Designing a nanobody against the RelE/StbE replicon stabilization toxin

An arginine on a helix stands out at this site on the RelE/StbE replicon stabilization toxin from Pseudomonadota, meeting both a binding loop and the framework of the starting nanobody. Around it lie hydrophobic helical residues and an N-terminal strand bearing two more arginines. All structures and binding effects described here come from a prediction model, not from measurement.

Target sequence: MRVRIDTKAIKDMRAFPARIRAAILTKIDQYATDPAALANNVKSLQGSDLYRLRVGDYRVIFAVEDGEIRVMVVKRVRHRKEAYD

Starting nanobody: EVQLVESGGGVVQPGRSLRLSCAASGFDFRDYSMHWVRQAPGKGLEWIGNINNVLLTKYNPSLKSLVTISRDDSTNTLYLQMNSLRAEDTAIYYCARSDDYFLLRGRSKFYFDSWGKGTLVTVSS

Modelled complex:
């Protein structure tokens, strides 16, 4: 699955320490490569077409676009304290 | 049209520092990983390092202590800072674009879809 990171998510991640940015990108890559391997870390967000991937204390909010190729579109990256539903 | 234009090369004495620039146009610079690559006379291409769109950097281990890559997305400019220059650093220096911003993937595949024309750095007394 190809990955695209939206401008808002880029801005979110630039505010984090480098170690955290690297950890988040690693998990995004792992999920995009083999979603089944991280199924326990992913949940659908109620009332939307979005998902969240858990990475430690952080949540990667993403959509899956299913065209000619499947694309994981990262919308936001938030600390779990700030990721209200 | 994608354009990458390197500048800041020239003749420099050993032990000095030099900063190269790469002006980018024709694409959304902030969405791409940017790389520096060099080619010494009679040698193959040598990857120097990259910087991704979340500002994580990775360097060729043999050059790590000598180089720093940075970017300024407000001016669409990529930079290479080189310190303690040596004669073996004489090369044409290129900037390059890739769509792979995952620095943690293996090095088996670099897909540089755009390159600059290069800027010559000569380190001599």
């Amino acid at each position: 699955m190809r990955v695209r990171i939206d401008t808002k998510a880029i801005k979110d991640m630039r505010a984090f320490p480098a170690r955290i940015r690297a950890a988040i990108l690693t998990k995004i890559d792992q999920y995009a490569t083999d979603p089944a391997a991280l199924a326990n870390n992913v949940k659908s967000l109620q009332g939307s077409d979005l998902y969240r991937l858990r990475v430690g204390d952080y949540r990667v909010i993403f959509a899956v676009e299913d065209g000619e190729i499947r694309v994981m579109v990262v919308k936001r990256v938030r600390h779990r304290k700030e990721a209200y539903d | 049209e994608v354009q990458l234009v390197e500048s800041g090369g020239g003749v420099v004495q050993p032990g000095r520092s030099l900063r190269l620039s790469c002006a980018a146009s024709g694409f959304d610079f902030r969405d791409y990983s940017m790389h520096w690559v060099r080619q010494a006379p009679g040698k193959g291409l040598e990857w120097i390092g990259n910087i991704n769109n979340v500002l994580l950097t990775k360097y060729n281990p043999s050059l790590k202590s000598l180089v720093t890559i940075s970017r300024d997305d407000s001016t669409n400019t990529l930079y290479l800072q080189m310190n303690s220059l040596r004669a073996e650093d004489t090369a044409i220096y290129y900037c390059a674009r890739s769509d792979d911003y995952f620095l943690l993937r293996g090095r088996s595949k670099f897909y540089f879809d755009s390159w600059g024309k290069g800027t010559l750095v000569t380190v001599s007394s």

Numbering is sequential along each chain, with no antibody scheme. The helical arginine is target Arg14, which initially forms a salt bridge with binder Asp73. The binder's CDR2 loop lies across target Ile10, Met13, Arg21 and Leu25, while CDR3 reaches target Arg2, Val3 and Asp29.

What does L104V, a smaller hydrophobic residue in CDR3, do?

Result: The change is predicted to be tolerated, without gain. Neither leucine nor valine makes lasting contact with the target here, so trimming the side chain probably matters little. The starting design stays.

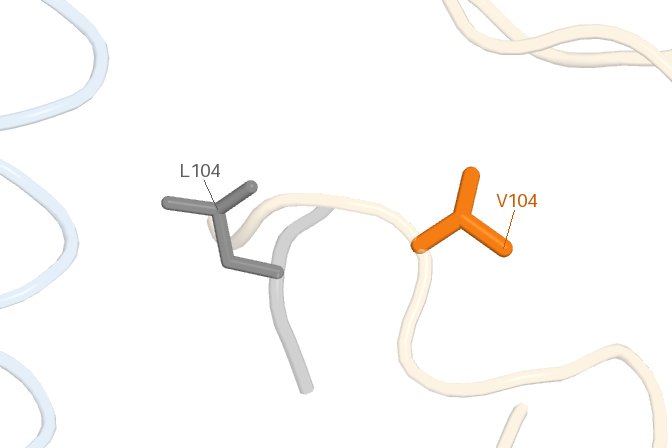
L104V, with no target residue near enough to draw; close-ups show old side chains in gray, new ones in orange and target residues in blue. Each close-up shows one of several predicted models, with close polar atoms joined by dashes; the discussion ignores those that don't recur across predictions.

How does F102V, which removes an aromatic ring from CDR3, fare?

Result: The variant ranks about level with the start and is not kept. Binder Phe102 rests against target Val3, Leu25, Ile28 and Asp29, whereas valine holds none of them steadily. The ring looks well placed, yet its packing apparently contributes little in this pose.

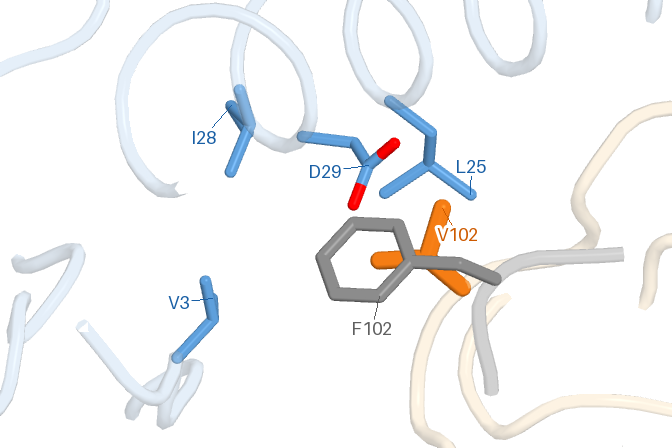
F102V with target Val3, Leu25, Ile28 and Asp29.

What follows when R30E reverses a charge in CDR1?

Result: Predicted affinity falls. Binder Arg30 lies against target Thr7, and with glutamate the model cannot place the nanobody reliably. An acid might seem suited to this arginine-rich site, and the contacts do not explain the loss.

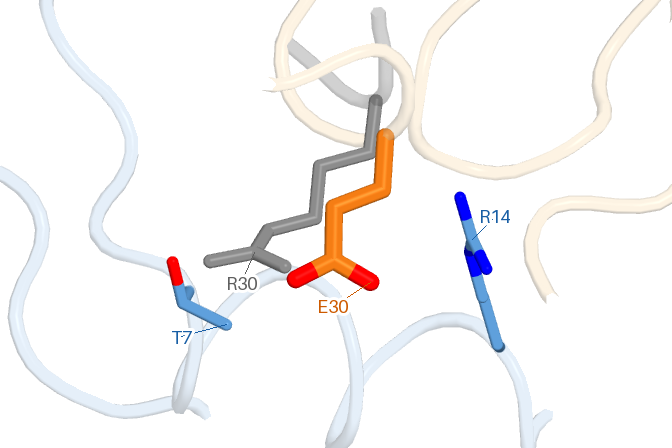
R30E with target Thr7 and Arg14.

N53Q lengthens an amide side chain in CDR2 by one carbon. How does it rank?

Result: It ranks far higher and becomes the best design so far. Like the asparagine before it, binder Gln53 touches target Ile10 and makes a backbone hydrogen bond to target Arg14. The extra reach may let it fit the helix more comfortably, though the unchanged contacts do not account for so large a gain.

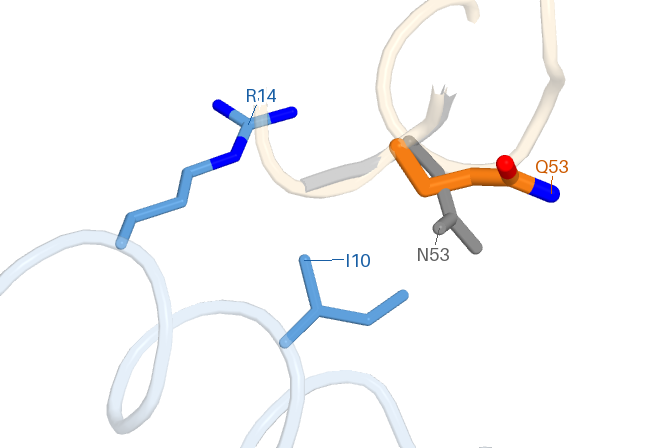
N53Q with target Ile10 and Arg14.

With N53Q carried forward, what is the effect of V54Y/R105L, in CDR2 and CDR3?

Result: The pair is predicted to be severely damaging. Binder Val54 sits among target Ile10, Met13, Arg21 and Leu25, and binder Arg105 forms a salt bridge with target Asp29. The variant has no dependable pose. Tyrosine may be too bulky for the valine's place, and leucine cannot pair with an acid, but either change could be responsible.

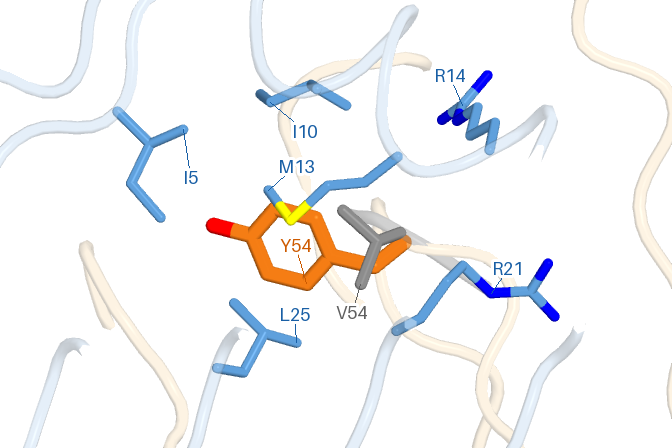
V54Y with target Ile5, Ile10, Met13, Arg14, Arg21 and Leu25.

What happens when D31N/Q53D removes an acid from CDR1 and adds one to CDR2?

Result: By the model, the variant is far less likely to bind. Binder Asp31 only grazes target Thr7 and Ile10, while Gln53 engages target Ile10 and Arg14; afterwards the nanobody's placement is uncertain. A short, charged side chain beside an isoleucine could be costly, although Q53D is not tested alone.

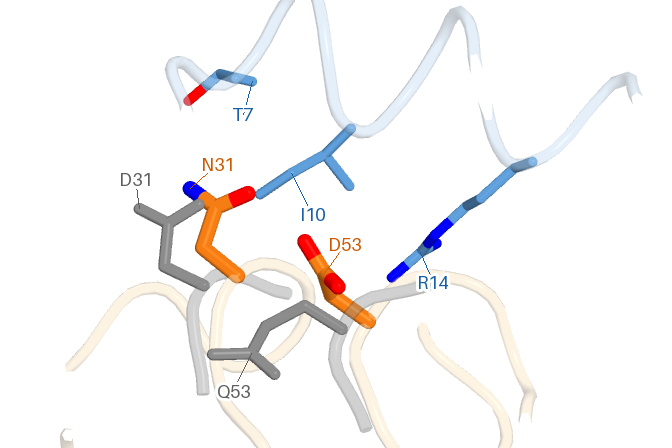
D31N/Q53D laid onto the earlier pose, with target Thr7, Ile10 and Arg14.

D28T/D99R replaces two acids, one in CDR1 and one in CDR3. What is the outcome?

Result: Predicted affinity rises sharply, making this the best design so far. Binder position 28 has no stable contact before or after. Binder Asp99, paired with target Arg2 at the start, has no steady partner in the N53Q design. Its replacement, Arg99, lies against target Arg4 despite their like charges and hydrogen bonds to the backbone of target Ile5.

The pose shifts, and binder Asp100 gains salt bridges with target Arg2 and Arg4, while binder Val54, Leu56 and Tyr101 give up packing on target Ile10, Ala18 and Arg4, respectively. A better grip on the strand plausibly explains the gain, but a contribution from D28T cannot be excluded. Both changes are carried forward with N53Q.

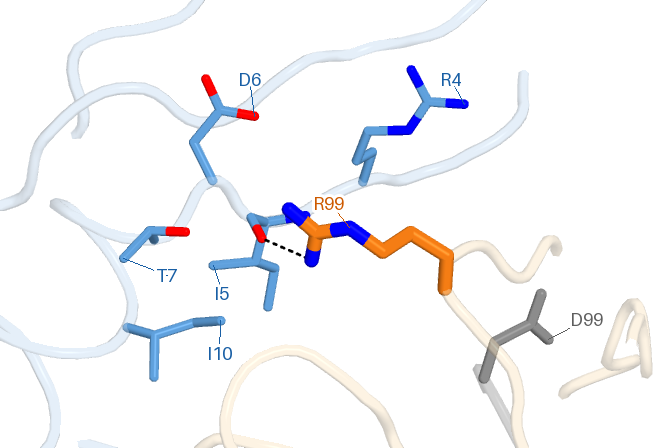
D99R with target Arg4, Ile5, Asp6, Thr7 and Ile10.

How does this design respond to D31G/F102S, which shrinks residues in CDR1 and CDR3?

Result: The variant ranks far lower. Binder Asp31 now hydrogen bonds to target Thr7, a bond that glycine loses. Binder Phe102 only brushes target Met1 and Arg2, and serine likewise skims target Asp29. The salt bridge from binder Asp100 to target Arg4 also disappears. The lost polar links, or glycine's flexibility, may underlie the drop.

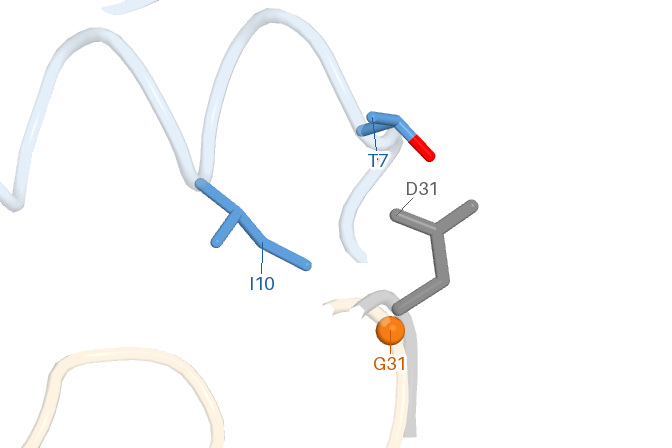
D31G with target Thr7 and Ile10.

What comes of R30Y/Y101L, adding a tyrosine to CDR1 and taking one from CDR3?

Result: Predicted affinity holds about steady, and the pair is not adopted. Binder Tyr30 keeps the arginine's contacts with target Ile10 and Arg14, adds packing on Thr7 and Lys11, and removes a like charge near that lysine. Binder Leu101 retains the backbone hydrogen bond with target Val3, trading the tyrosine's contacts with target Asp29 for packing on Ile5 and Leu25. Gains and losses may cancel.

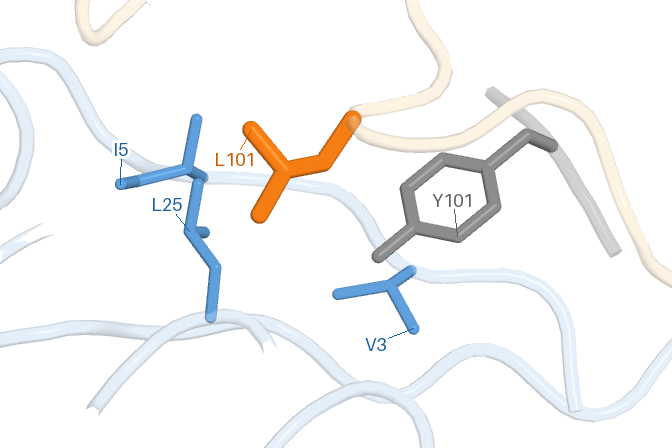
Y101L with target Val3, Ile5 and Leu25.

L103N puts a polar side chain of similar size into CDR3. How does it fare?

Result: It is predicted to be very damaging. Binder Leu103 leans on target Asp29; asparagine keeps that contact and adds a hydrogen bond. Elsewhere, binder Tyr101 gains packing and Asp100 loses some. These contacts leave the drop unexplained, and show that an added hydrogen bond need not improve a design.

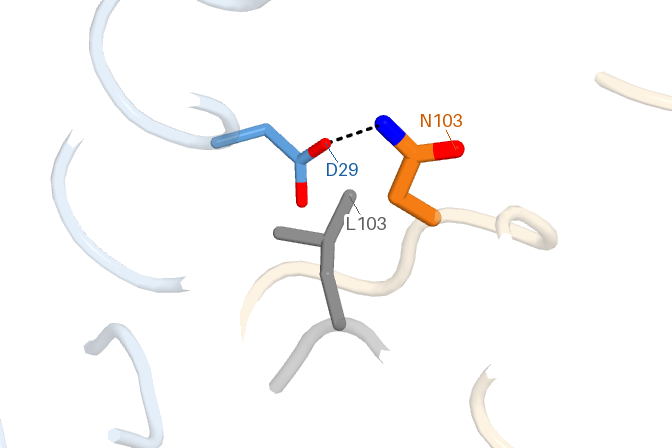
L103N with target Asp29.

What if R99Q/D100N turns two adjacent CDR3 charges into neutral amides?

Result: Predicted affinity falls steeply. Binder Gln99 loses the arginine's hold on target Arg4 and Ile5. Binder Asn100 merely grazes target Val3, with the salt bridges to Arg2 and Arg4 gone. Binder Tyr101 also loses its hydrogen bonds to target Val3 and Asp29, suggesting that this stretch of CDR3 engages the target as a unit.

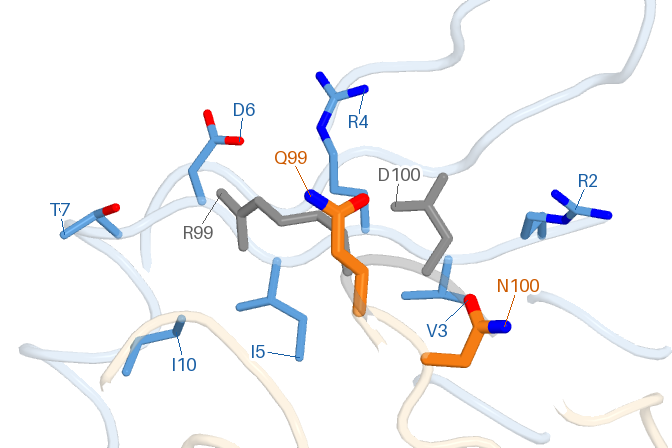
R99Q/D100N with target Arg2, Val3, Arg4, Ile5 and nearby residues.

How does L56E, an acid in place of a CDR2 leucine, compare?

Result: The model makes it much less likely to bind. Binder Leu56 covers target Arg21 and Ala22. Glutamate touches target Ala22 and Leu25 and hydrogen bonds to the Ala22 backbone, but forms no salt bridge with Arg21. Drawing a charge out of water onto this hydrophobic surface probably costs more than the new bond returns.

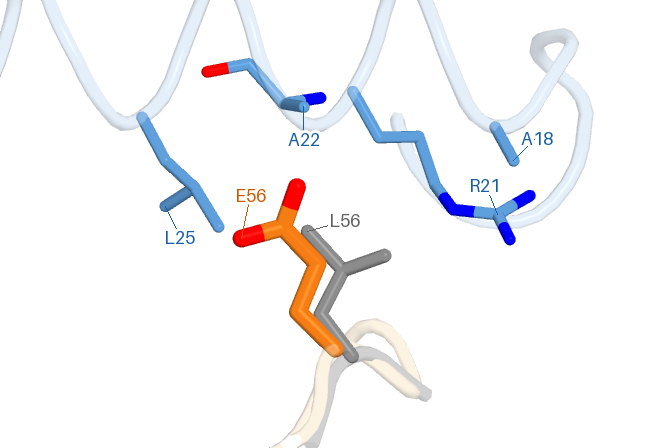
L56E with target Ala18, Arg21, Ala22 and Leu25.

N52D adds a charge to CDR2 while nearly preserving shape. What follows?

Result: The variant ranks lower. Both residues make only glancing contact with target Leu25. Farther off, binder Tyr101 leaves target Asp29 for Ile5 and Leu25, and binder Asp100 loses packing on target Arg4. The effect may be indirect, with the new charge disturbing how the loops sit together.

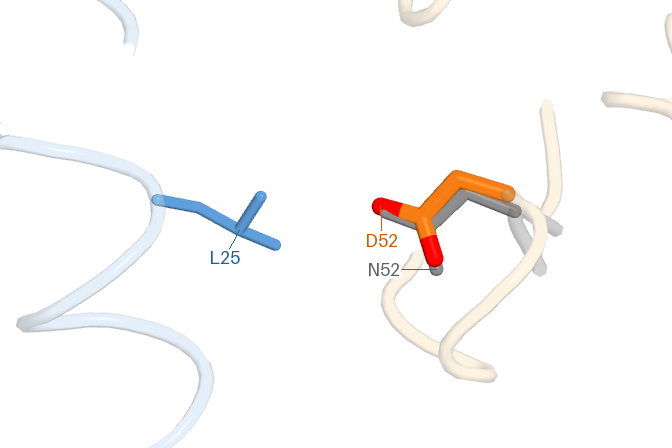
N52D with target Leu25.

What does lengthening a CDR1 acid through D31E do?

Result: It is predicted to be tolerated, leaving the best design so far in place. Binder Glu31 preserves the hydrogen bond to target Thr7, with small packing differences elsewhere. Keeping that bond seems to matter more than the exact length of the side chain.

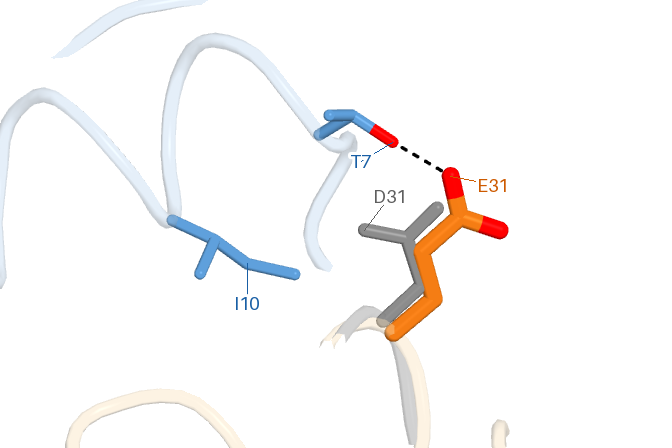
D31E with target Thr7 and Ile10.

Where does N52P, a proline in CDR2, rank?

Result: It ranks far below the best design so far. Binder Asn52 hardly reaches target Leu25, yet with proline the model finds no convincing pose. Proline restricts the backbone and lacks an amide hydrogen, so the loss fits the idea that asparagine supports the arrangement of the loops.

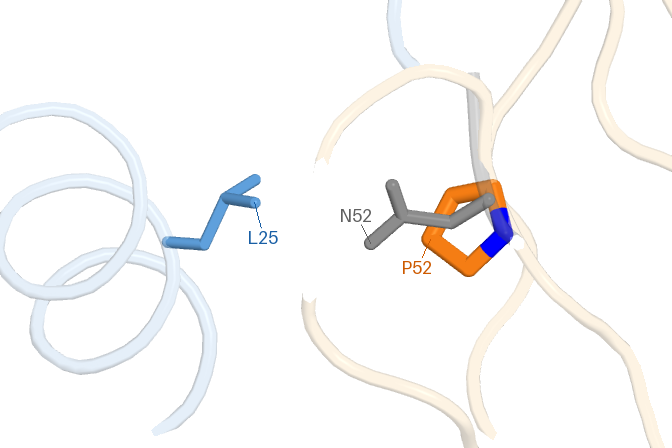
N52P with target Leu25.

Q53T/Y101S places small hydroxyl side chains in CDR2 and CDR3. What is the effect?

Result: There is a large fall in predicted affinity. Binder Thr53 keeps the backbone hydrogen bond to target Arg14 but loses Ile10, and binder Ser101 holds neither target Val3 nor Asp29. The pose shifts, and binder Asp100 loses its salt bridge with target Arg2. Both replacements may be too short, though their effects cannot be separated.

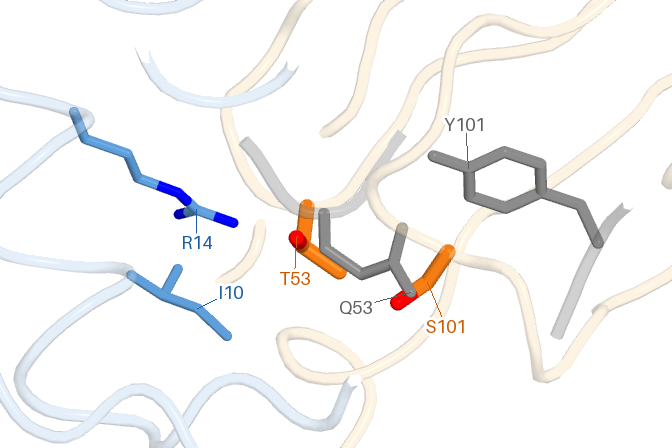
Q53T/Y101S with target Ile10 and Arg14.

What happens when Y101F removes just a hydroxyl from CDR3?

Result: The change is predicted to be highly damaging. Binder Phe101 keeps the packing and backbone hydrogen bond with target Val3 but loses both packing and hydrogen bond with target Asp29. That bond cannot be indispensable, since leucine lacks it in the tolerated R30Y/Y101L. Perhaps leucine's added hydrophobic contacts, or the accompanying Tyr30, supply compensation that phenylalanine does not.

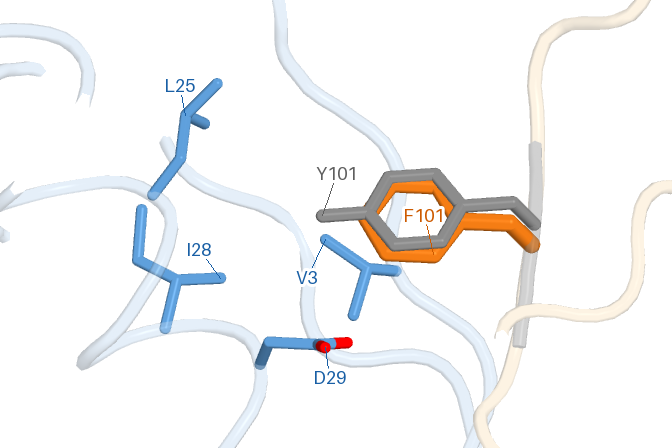
Y101F with target Val3, Leu25, Ile28 and Asp29.

How does R30S/F102L, with smaller residues in CDR1 and CDR3, fare?

Result: By the model, it is about as likely to bind, and it is not kept. Binder Ser30 only brushes target Ile10 and Arg14, but removes the positive charge near target Lys11. Binder Leu102 settles against target Met1 and Arg2, which phenylalanine scarcely reaches. Both positions appear fairly permissive, although opposing effects could be cancelling.

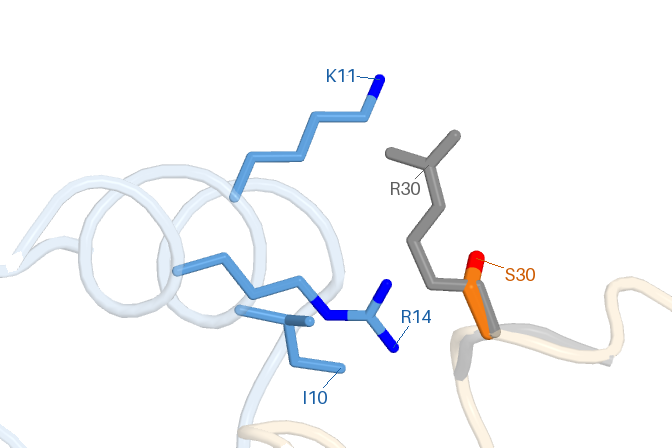
R30S with target Ile10, Lys11 and Arg14.

What does N52I/R99N do, with a branched hydrophobic residue in CDR2 and a short amide in CDR3?

Result: The variant ranks much lower. No reliable pose emerges, so its contacts are unknown. Asparagine may be too short to reproduce binder Arg99's hydrogen bond to target Ile5, and isoleucine may disturb CDR2 near target Leu25. Either could account for the loss.

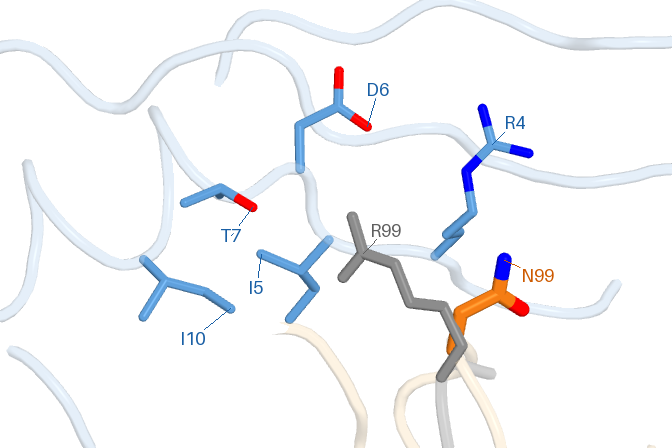
R99N with target Arg4, Ile5, Asp6, Thr7 and Ile10.

The best design overall is D28T/N53Q/D99R. It ranks far higher than the start, and its interface is predicted with confidence.

Final nanobody: EVQLVESGGGVVQPGRSLRLSCAASGFTFRDYSMHWVRQAPGKGLEWIGNINQVLLTKYNPSLKSLVTISRDDSTNTLYLQMNSLRAEDTAIYYCARSRDYFLLRGRSKFYFDSWGKGTLVTVSS

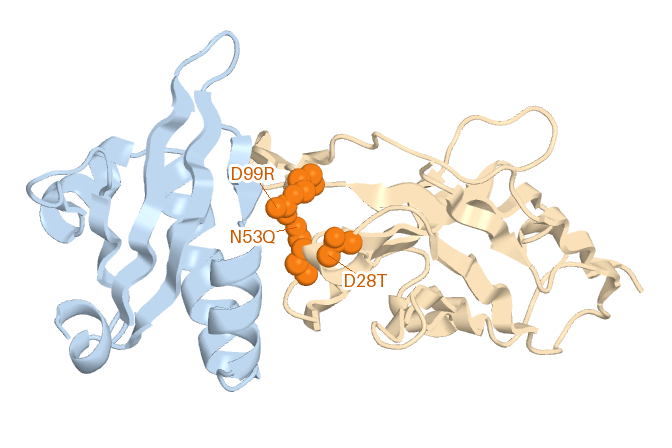
The final complex, with the target pale blue, the binder pale orange and the D28T/N53Q/D99R side chains as orange spheres.

The predictions favor a binder that holds the target's strand with CDR3 and its helices with CDR2. Along the strand, they favor binder Arg99 reaching the backbone of target Ile5, an acid at 100 pairing with target Arg2 and Arg4, and Tyr101 linking target Val3 and Asp29. On the helices, they favor glutamine at binder position 53 against target Ile10, a compact hydrophobic residue at 54 against Met13 and Leu25, and leucine at 56 over Arg21 and Ala22. Either acid at binder position 31 serves target Thr7. Binder Leu55 and Asp73 contact target Arg14, but their importance is untested.

Binder positions 102 and 104 allow some variation, as does 30, apart from glutamate. The predictions argue against acids at 52 and 56, proline at 52, phenylalanine at 101, asparagine at 103 and neutralizing 99 and 100 together. They also favor keeping binder Asn52 and Leu103, which appear to matter more than their modest contacts suggest.